# Fitting an antibody to a Bacillus transposase

An asparagine sits in a loop of this Bacillus transposase, a small, neutral side chain between a histidine and two arginines. Nearby runs a helix bearing a tyrosine, an isoleucine and a row of acidic residues. Our binder, an antibody Fv, faces this mixed surface.

The target, which may be one domain of the protein: MKNHTRNSKGQLLQTNKKWSHLKQKQSETVSNWLREAYIEKIKVHNRRVKPREHEDVLEKVMSKIYDREIWIPDYEVEKYYKGKINKWYNKHISLEEKNDKKEQI

The starting design: VH: QVHLQQSGAELLRPGTSVKMSCKASGYTPRILRIGWTKQRPGHGLEWIGDIVPVSNIVNYNEKFKGKATLTADKSSSTAYMQFSSLTSEDSAIYYCARLKLFQGGSIVMAYWGQGTSVTVSS VL: DIILTQDELSNPVTSGESVSISCRSSKSLVDDDGNSYLNWFLQRPGQSPQLLIYLASERFSGVSDRFSGSGSGTDFTLEISRVKAEDVGVYYCQQDLNEQYTFGGGTKLEIK

Modelled complex:
């Protein structure tokens, strides 16, 4: 992303910004916020996350995104989040299995 | 490995209540979800409900709402089930089980206690 | 409510034989992820139930490979190869779709 489109008043338009346009540090930070909030929902409910709880995760993280002035549309964050939750779930289950085995010894 | 120790047998009169316990031992005290199941003689298994001790969130079988009360004490790794207004239909073996969260999202009663026998007689 | 139906075994079981136990569901047990949410348990005489199979076909840790689950949707089968005396007991199917668990009526396995 080298150039920003400007409207007739000279204002920057970022309506087409994609997840892939984030700087690496920004995308890692947002990804960690999403993962941590998602895993906390699993710990509280001890099950897969339901639709309202997904909304809670996204609302919390979008508030942090706004506070840090990270320019990304909410639908791009939601798309990224939905693409990652199965991997985060499976990794969480695998880590719980390792902890169970280690403590049985 | 995983061990759930349930409280001892109960002999009770109709109209009273009973509170039985289920204590986790033999591994980390992380009790993620504990479920309860009823088994009457000559009958199959019937799920009563389950509890997430860390959050005290309870999920009941509709048939047992108002009859069963599930609680947990995180500090002692113990779950409890109380039955009220006992009748002869409540005479059964009651099992607790640790529900395990699996890949794919299945939640299954993977580790069972030894059962608590409850007899309600007049 | 999801109703699970298990048939009685019609034939005597001889040690070393293979046996199939069926479970039929009143509703599909397939969720949006394509998995069938059906589990199998064994309760030996005088013992607590023990988990054998979850997600229709996945063996639980420590369960012999003589136990095999199959099926999808509404029709499920538990296969026990080379039946042993330790396999005597009642086999229950159980669904965990929608966090409202129901069990089948059980299928008793006896060795003659």
């Amino acid at each position: 992303m080298k150039n920003h489109t400007r409207n007739s008043k000279g204002q920057l338009l970022q309506t087409n910004k994609k997840w892939s346009h984030l700087k690496q540090k920004q995308s890692e930070t947002v990804s960690n916020w999403l993962r941590e909030a998602y895993i906390e929902k699993i710990k509280v409910h001890n099950r897969r996350v339901k639709p309202r709880e997904h909304e809670d995760v996204l609302e919390k993280v979008m508030s942090k995104i706004y506070d840090r002035e990270i320019w990304i549309p909410d639908y791009e964050v939601e798309k990224y989040y939905k693409g990652k939750i199965n991997k985060w779930y499976n990794k969480h289950i695998s880590l719980e299995e390792k902890n169970d085995k280690k403590e049985q010894i | 490995q995983v061990h759930l120790q349930q409280s001892g047998a109960e002999l009770l009169r109709p109209g009273t209540s009973v509170k039985m316990s289920c204590k986790a031992s033999g591994y980390t005290p992380r009790i993620l979800r504990i479920g309860w199941t009823k088994q009457r003689p000559g009958h199959g298994l019937e799920w009563i409900g389950d509890i997430v001790p860390v959050s005290n969130i309870v999920n009941y079988n509709e048939k047992f709402k108002g009859k069963a009360t599930l609680t947990a004490d995180k500090s002692s790794s113990t779950a409890y089930m109380q039955f009220s207004s006992l009748t002869s239909e409540d005479s059964a073996i009651y099992y607790c089980a640790r529900l395990k969260l699996f890949q794919g999202g299945s939640i299954v009663m993977a580790y069972w206690g030894q059962g608590t026998s409850v007899t309600v007689s007049s | 409510d999801i109703i699970l139906t298990q048939d009685e075994l019609s034939n005597p079981v001889t040690s070393g034989e293979s046996v199939s136990i069926s479970c039929r569901s009143s509703k599909s047990l397939v969720d949006d992820d394509g998995n069938s949410y059906l589990n199998w348990f064994l309760q030996r005489p005088g013992q607590s139930p023990q988990l054998l199979i979850y997600l229709a076909s996945e063996r639980f840790s420590g369960v012999s490979d003589r136990f095999s689950g199959s099926g999808s949707g509404t029709d499920f089968t538990l296969e026990i190869s080379r039946v042993k005396a330790e396999d005597v007991g009642v086999y229950y199917c159980q669904q965990d779709l929608n966090e409202q668990y129901t069990f089948g009526g059980g299928t008793k396995l006896e060795i003659k």

All structures and binding effects here are computed predictions, and experiments could disagree. Binder residues are marked VH or VL, and numbering runs sequentially along each chain, not by an antibody scheme.

At the start, VH R33 holds the target's loop around that asparagine, N46. VH L101 lies between the loop and the target's Y89 and I93, while VH R30, R98 and K100 pair with the acidic row. Each mutant is built from the best design so far, the current lead, and compared with it.

## 1. VL E99G

VL E99, in CDR-L3, forms salt bridges with the target's R47 and K50. With glycine in its place, the mutant ranks about the same, and the edit is not kept. Glycine makes no lasting contact, and VH T28 lets go of target E103. The bridges may be worth little, or their loss may be offset as VH R33 no longer sits near the like charge of target R47.

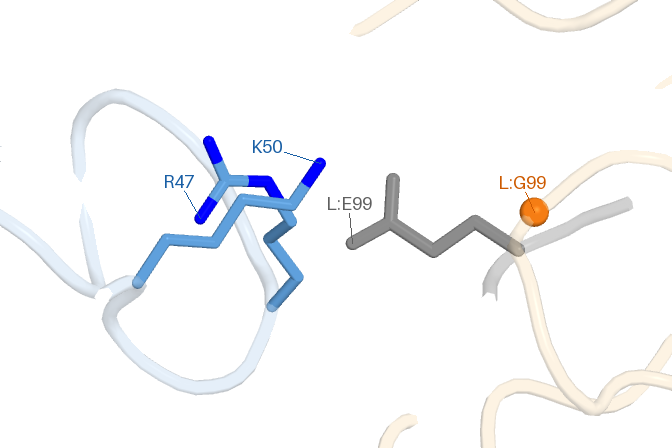
VL E99G beside target R47 and K50, with the old side chain in gray, the new residue in orange and the target's residues in blue. Only one of the repeated predictions is pictured each time, with dashes for its possible hydrogen bonds; the text follows the consensus of the predictions, so the two can differ.

## 2. VH I57Y and VH G105D

VH I57, in CDR-H2, rests against target H45, while VH G105, in CDR-H3, grazes target R48 and Y89. Putting tyrosine and aspartate there is predicted to impair binding. The complex has no reliable pose, so contacts cannot explain the drop, and neither edit can be singled out.

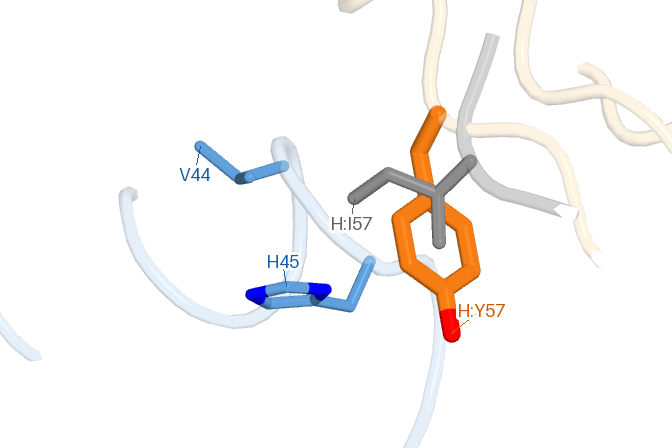
VH I57Y with target V44 and H45.

## 3. VH G105A and VL E99Q

This mutant adds a methyl group to VH G105, beside target R48 and Y89, and neutralizes VL E99, the partner of target R47 and K50. It ranks far lower, and its placement is uncertain. Since losing the VL charge is tolerated in mutant 1, alanine is the likelier culprit, though the pairing cannot prove it.

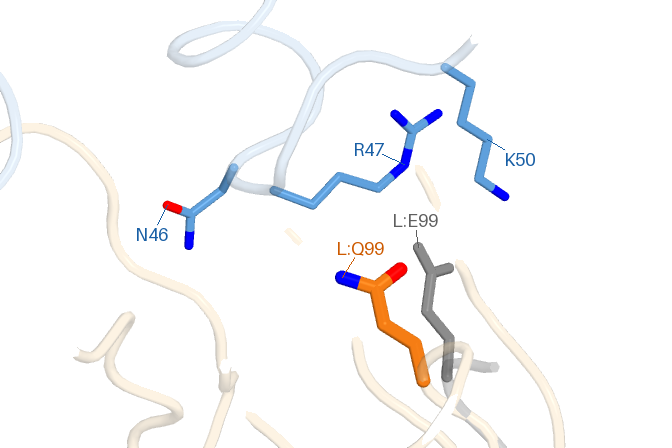
VL E99Q, laid onto the earlier design's pose, with target N46, R47 and K50.

## 4. VH R33L

In CDR-H1, VH R33 hydrogen bonds to the backbone of target H45 and N46 and leans on N46. Leucine is predicted to impair binding severely. No dependable pose emerges. Leucine's side chain cannot make those hydrogen bonds, and its branched bulk may also fit poorly against the loop.

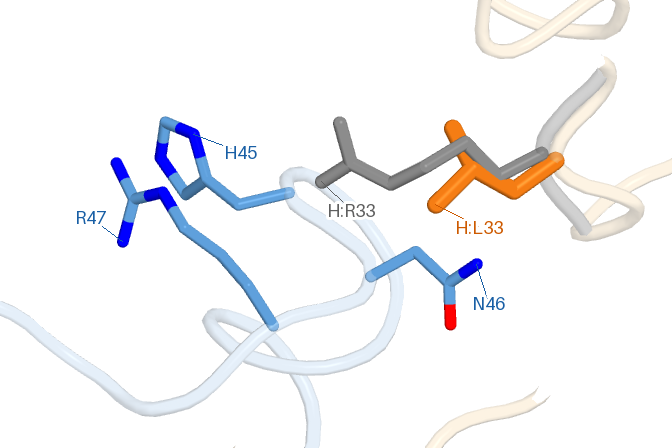
VH R33L, overlaid on the earlier design's pose, with target H45, N46 and R47.

## 5. VH G105L

Here VH G105, which only brushes target R48 and Y89, changes alone. The leucine mutant ranks far lower and cannot be placed with confidence. Together with the aspartate and alanine mutants, this suggests that the position lacks room for a side chain or needs a backbone shape that glycine adopts most easily.

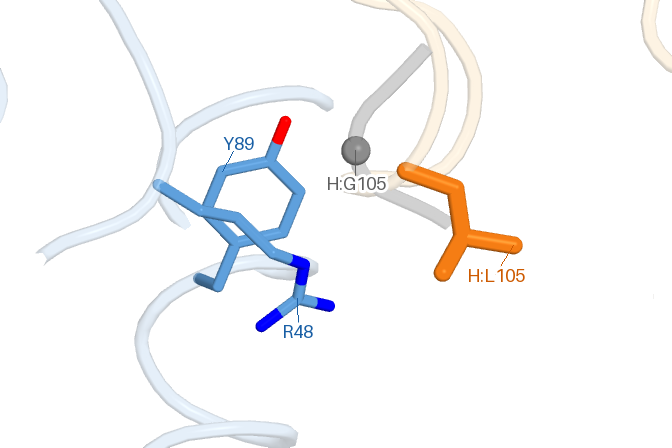
VH G105L, superimposed on the earlier design's pose, with target R48 and Y89.

## 6. VH L99M

VH L99 lies in CDR-H3 and has no sustained contact with the target. Methionine is predicted to improve binding, making this mutant the current lead. The new residue has no sustained contact either, but the VH G105 backbone gains a hydrogen bond to target Y89, and VH R33 no longer crowds the positive charge of target R47. A flexible, unbranched side chain may let the neighboring loops settle better.

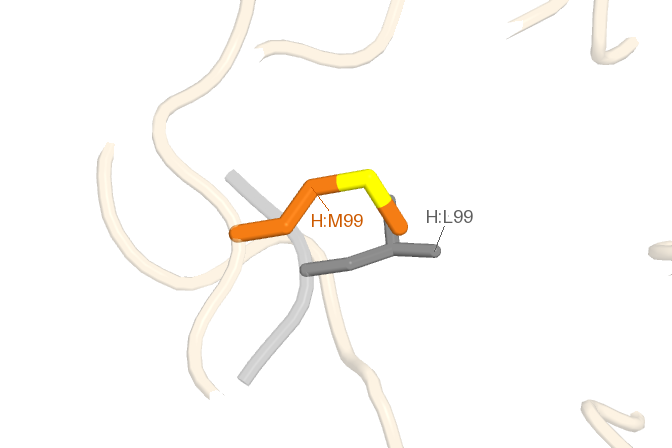
VH L99M, with no target residue close enough to be drawn.

## 7. VH R30P and VH I31G

In the current lead, VH R30 only skims target E96, N99 and E103, and its CDR-H1 neighbor VH I31 has no regular target partner. The proline and glycine pair ranks higher, and both edits are kept.

VH P30 sits against target K43, and VH G31 lightly touches target N46 and E96. VH R98 gains a salt bridge to target E96, and VH L101 trades target I93 for N46. Hydrogen bonds from VH Q1 to target E103 and from VH G105 to target Y89 disappear. A rigid residue beside a flexible one may reshape the loop favorably, but the credit belongs to the pair.

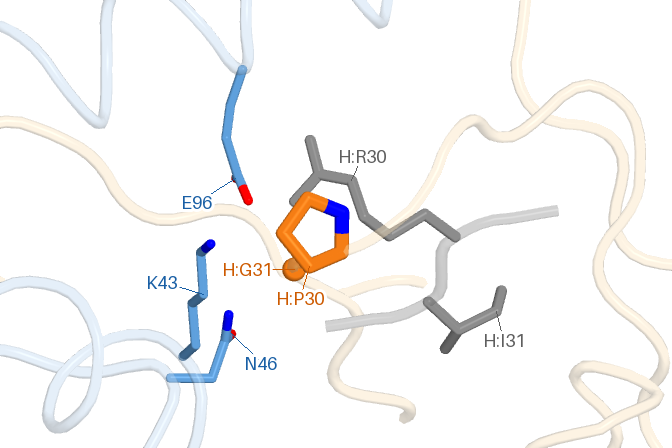
VH R30P and I31G with target K43, N46 and E96, the old binder laid onto the new pose.

## 8. VH Q103R

VH Q103, in CDR-H3, now makes only glancing contact with target Y89 and I93. Arginine ranks lower. It brushes those residues and target N90 without forming a salt bridge. VH L101 regains target I93, while VH I57 loses its contact with target V44. An unpaired charge may be the cost, though the contacts give no clear answer.

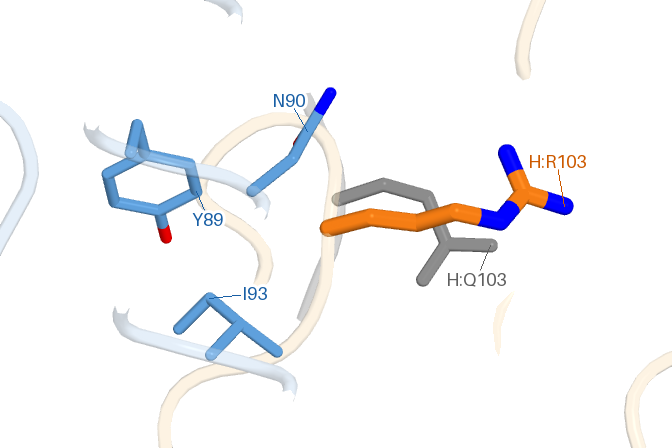
VH Q103R with target Y89, N90 and I93.

## 9. VH G105P

Proline replaces VH G105, still at the fringe of target R48 and Y89. Predicted binding is sharply impaired, and the pose is unreliable. Proline adds bulk and restricts the backbone, so it fits either reading of the earlier edits here: too little room, or a turn that needs glycine.

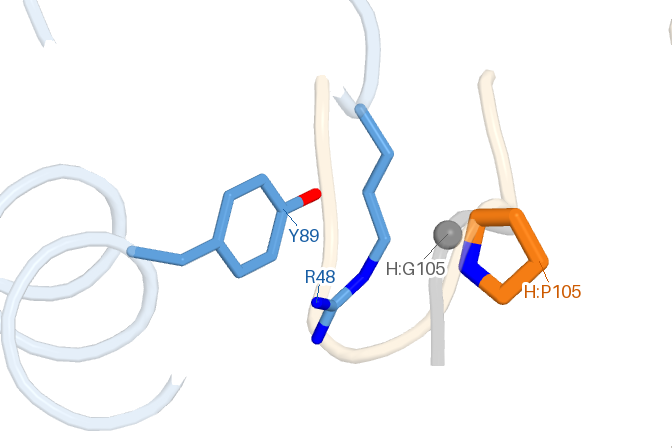
VH G105P with target R48 and Y89.

## 10. VH P53V

VH P53, in CDR-H2, makes no consistent contact with the target. With valine there, the mutant ranks higher and takes over as the current lead. Valine also stays off the target, but VH Y27 gains a hydrogen bond to target N99, and VH L101 settles against target I93 again. The effect looks indirect, perhaps because removing the proline ring lets adjacent loops adjust.

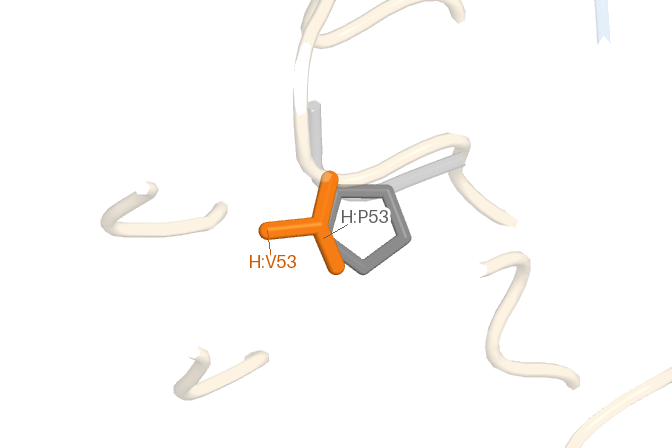
VH P53V, with no target residue near enough to show.

## 11. VH F102D

VH F102, in CDR-H3, hydrogen bonds to target Y89 through its backbone. A change to aspartate is predicted to impair binding. That bond survives, so the contacts do not explain the result. Possibly the ring supports the loop's shape, or a negative charge is unwelcome near the acidic helix.

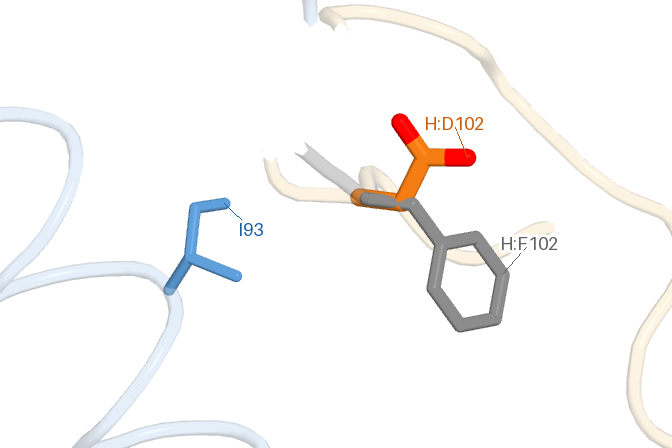
VH F102D with target I93.

## 12. VH L101Y

VH L101 nestles among target R47, Y89 and I93, spanning loop and helix. Tyrosine ranks far lower than the current lead. There is no trustworthy pose to inspect, but a space that suits leucine may be too tight for a rigid ring with a polar tip.

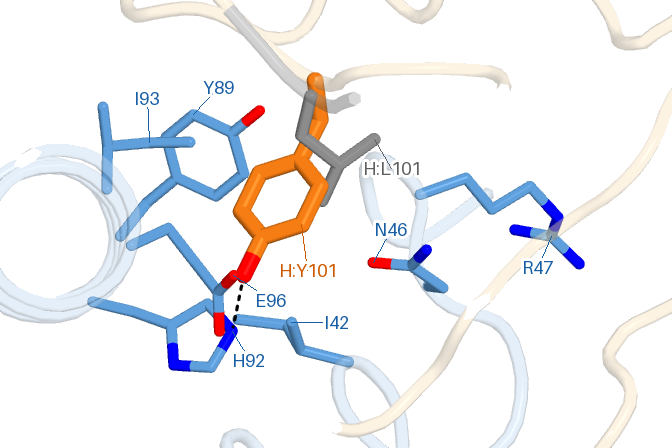
VH L101Y among target residues including N46, R47, Y89 and I93.

## 13. VH K100Y

Next door in CDR-H3, VH K100 forms salt bridges with target E97 and D100. Swapping it for tyrosine is predicted to impair binding greatly. The tyrosine lies against target D100 and hydrogen bonds to it, but the salt bridges are gone. On such an acidic surface, a neutral contact seems a poor substitute for positive charge.

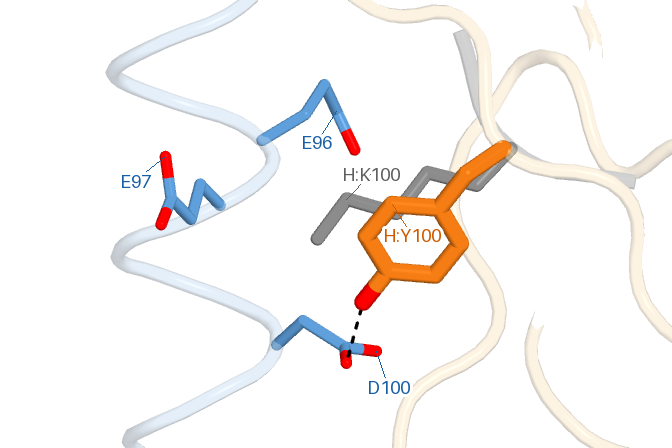
VH K100Y with target E96, E97 and D100.

## 14. VH R33A

VH R33 still rests on target N46 and hydrogen bonds to the backbone there and at H45. Trimmed to alanine, it gives a mutant that ranks higher and becomes the current lead.

Alanine keeps the contact with target N46, whose hydrogen bond to the binder's backbone passes from VH G31 to VH M99. VH V52 moves from target N46 onto V44 and H45. Leucine also removes the arginine yet fares badly, so small size probably matters, letting the target's loop sit closer. That comparison is imperfect, because mutant 4 comes from an earlier lead.

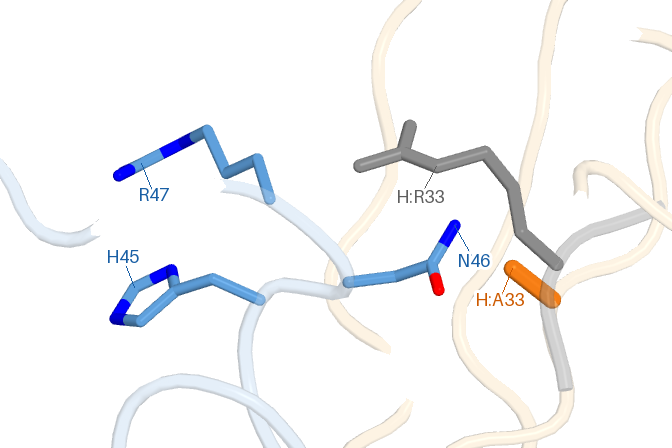
VH R33A with target H45, N46 and R47.

## 15. VH Y111P

VH Y111, at the end of CDR-H3, presses against target D100. The proline mutant ranks far lower. That contact vanishes and the pose shifts, with VH Q1 losing its backbone hydrogen bond to target D100 and VH Y27 parting from target E96. Losing the aromatic ring, constraining the backbone or both may unseat this side of the interface.

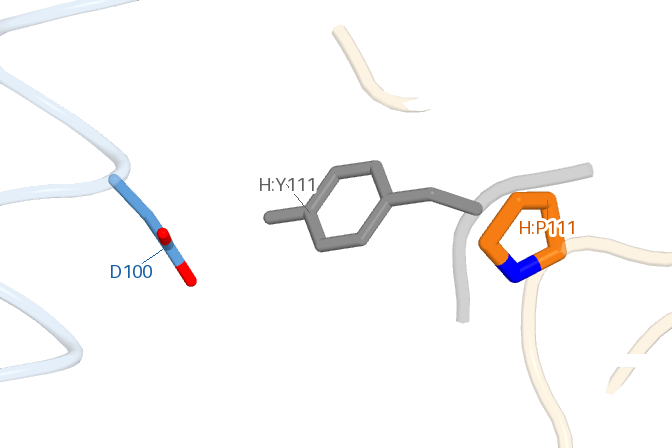
VH Y111P with target D100.

## 16. VH G31Y and VH I107L

VH G31 sits just within reach of target K43 and N46, and VH I107, in CDR-H3, lies against target R47. Together, tyrosine and leucine are predicted to impair binding heavily.

VH Y31 takes over target K43 from VH P30, while VH L107 only grazes target N46 and R47. Packing is also lost between VH Y27 and target E96, and between VH S55 and target V44. VH Q103 gains hydrogen bonds to target S94 and the N90 backbone, and VL D31 forms a salt bridge with target R48. These polar gains apparently fail to repay the lost fit, though neither edit is isolated.

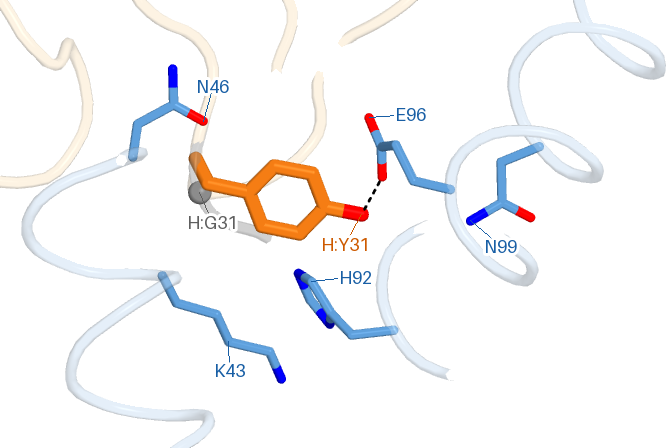
VH G31Y with target K43, N46, H92, E96 and N99.

## What this target wants

The best design is mutant 14, which carries VH R30P, I31G, R33A, P53V and L99M and ranks far higher than the start.

Its sequence: VH: QVHLQQSGAELLRPGTSVKMSCKASGYTPPGLAIGWTKQRPGHGLEWIGDIVVVSNIVNYNEKFKGKATLTADKSSSTAYMQFSSLTSEDSAIYYCARMKLFQGGSIVMAYWGQGTSVTVSS VL: DIILTQDELSNPVTSGESVSISCRSSKSLVDDDGNSYLNWFLQRPGQSPQLLIYLASERFSGVSDRFSGSGSGTDFTLEISRVKAEDVGVYYCQQDLNEQYTFGGGTKLEIK

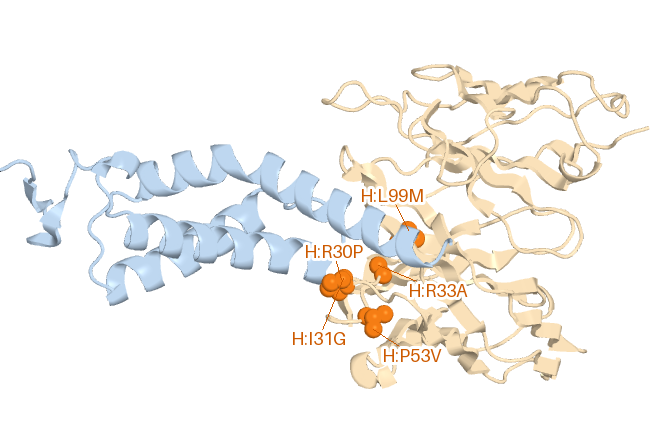
The whole final complex, with the target in pale blue, the binder in pale orange and side chains that differ from the start as orange spheres.

Along the target's acidic helix, the predictions favor positive charges flanked by aromatic rings. VH R98 and K100 pair with target E96, E97 and D100, while VH Y27 and Y111 lie against the same stretch. Between helix and loop, they favor leucine over tyrosine at VH 101, with VH F102 and G105 offering backbone hydrogen bonds to target Y89.

Around target N46, they favor compact side chains: alanine at VH 33, the proline and glycine pair at VH 30 and 31, and VH V52, S55 and I57 against target V44. VH I107 covers target R47, while the charge of VL E99 looks dispensable, at least in the starting design. Methionine at VH 99 and valine at VH 53 appear to help indirectly.

The predictions argue against replacing VH G105, and against leucine at VH 33, tyrosine at VH 100, aspartate at VH 102, arginine at VH 103 and proline at VH 111. Overall, they favor a binder that meets the helix's charge and leaves the asparagine's loop room to sit close.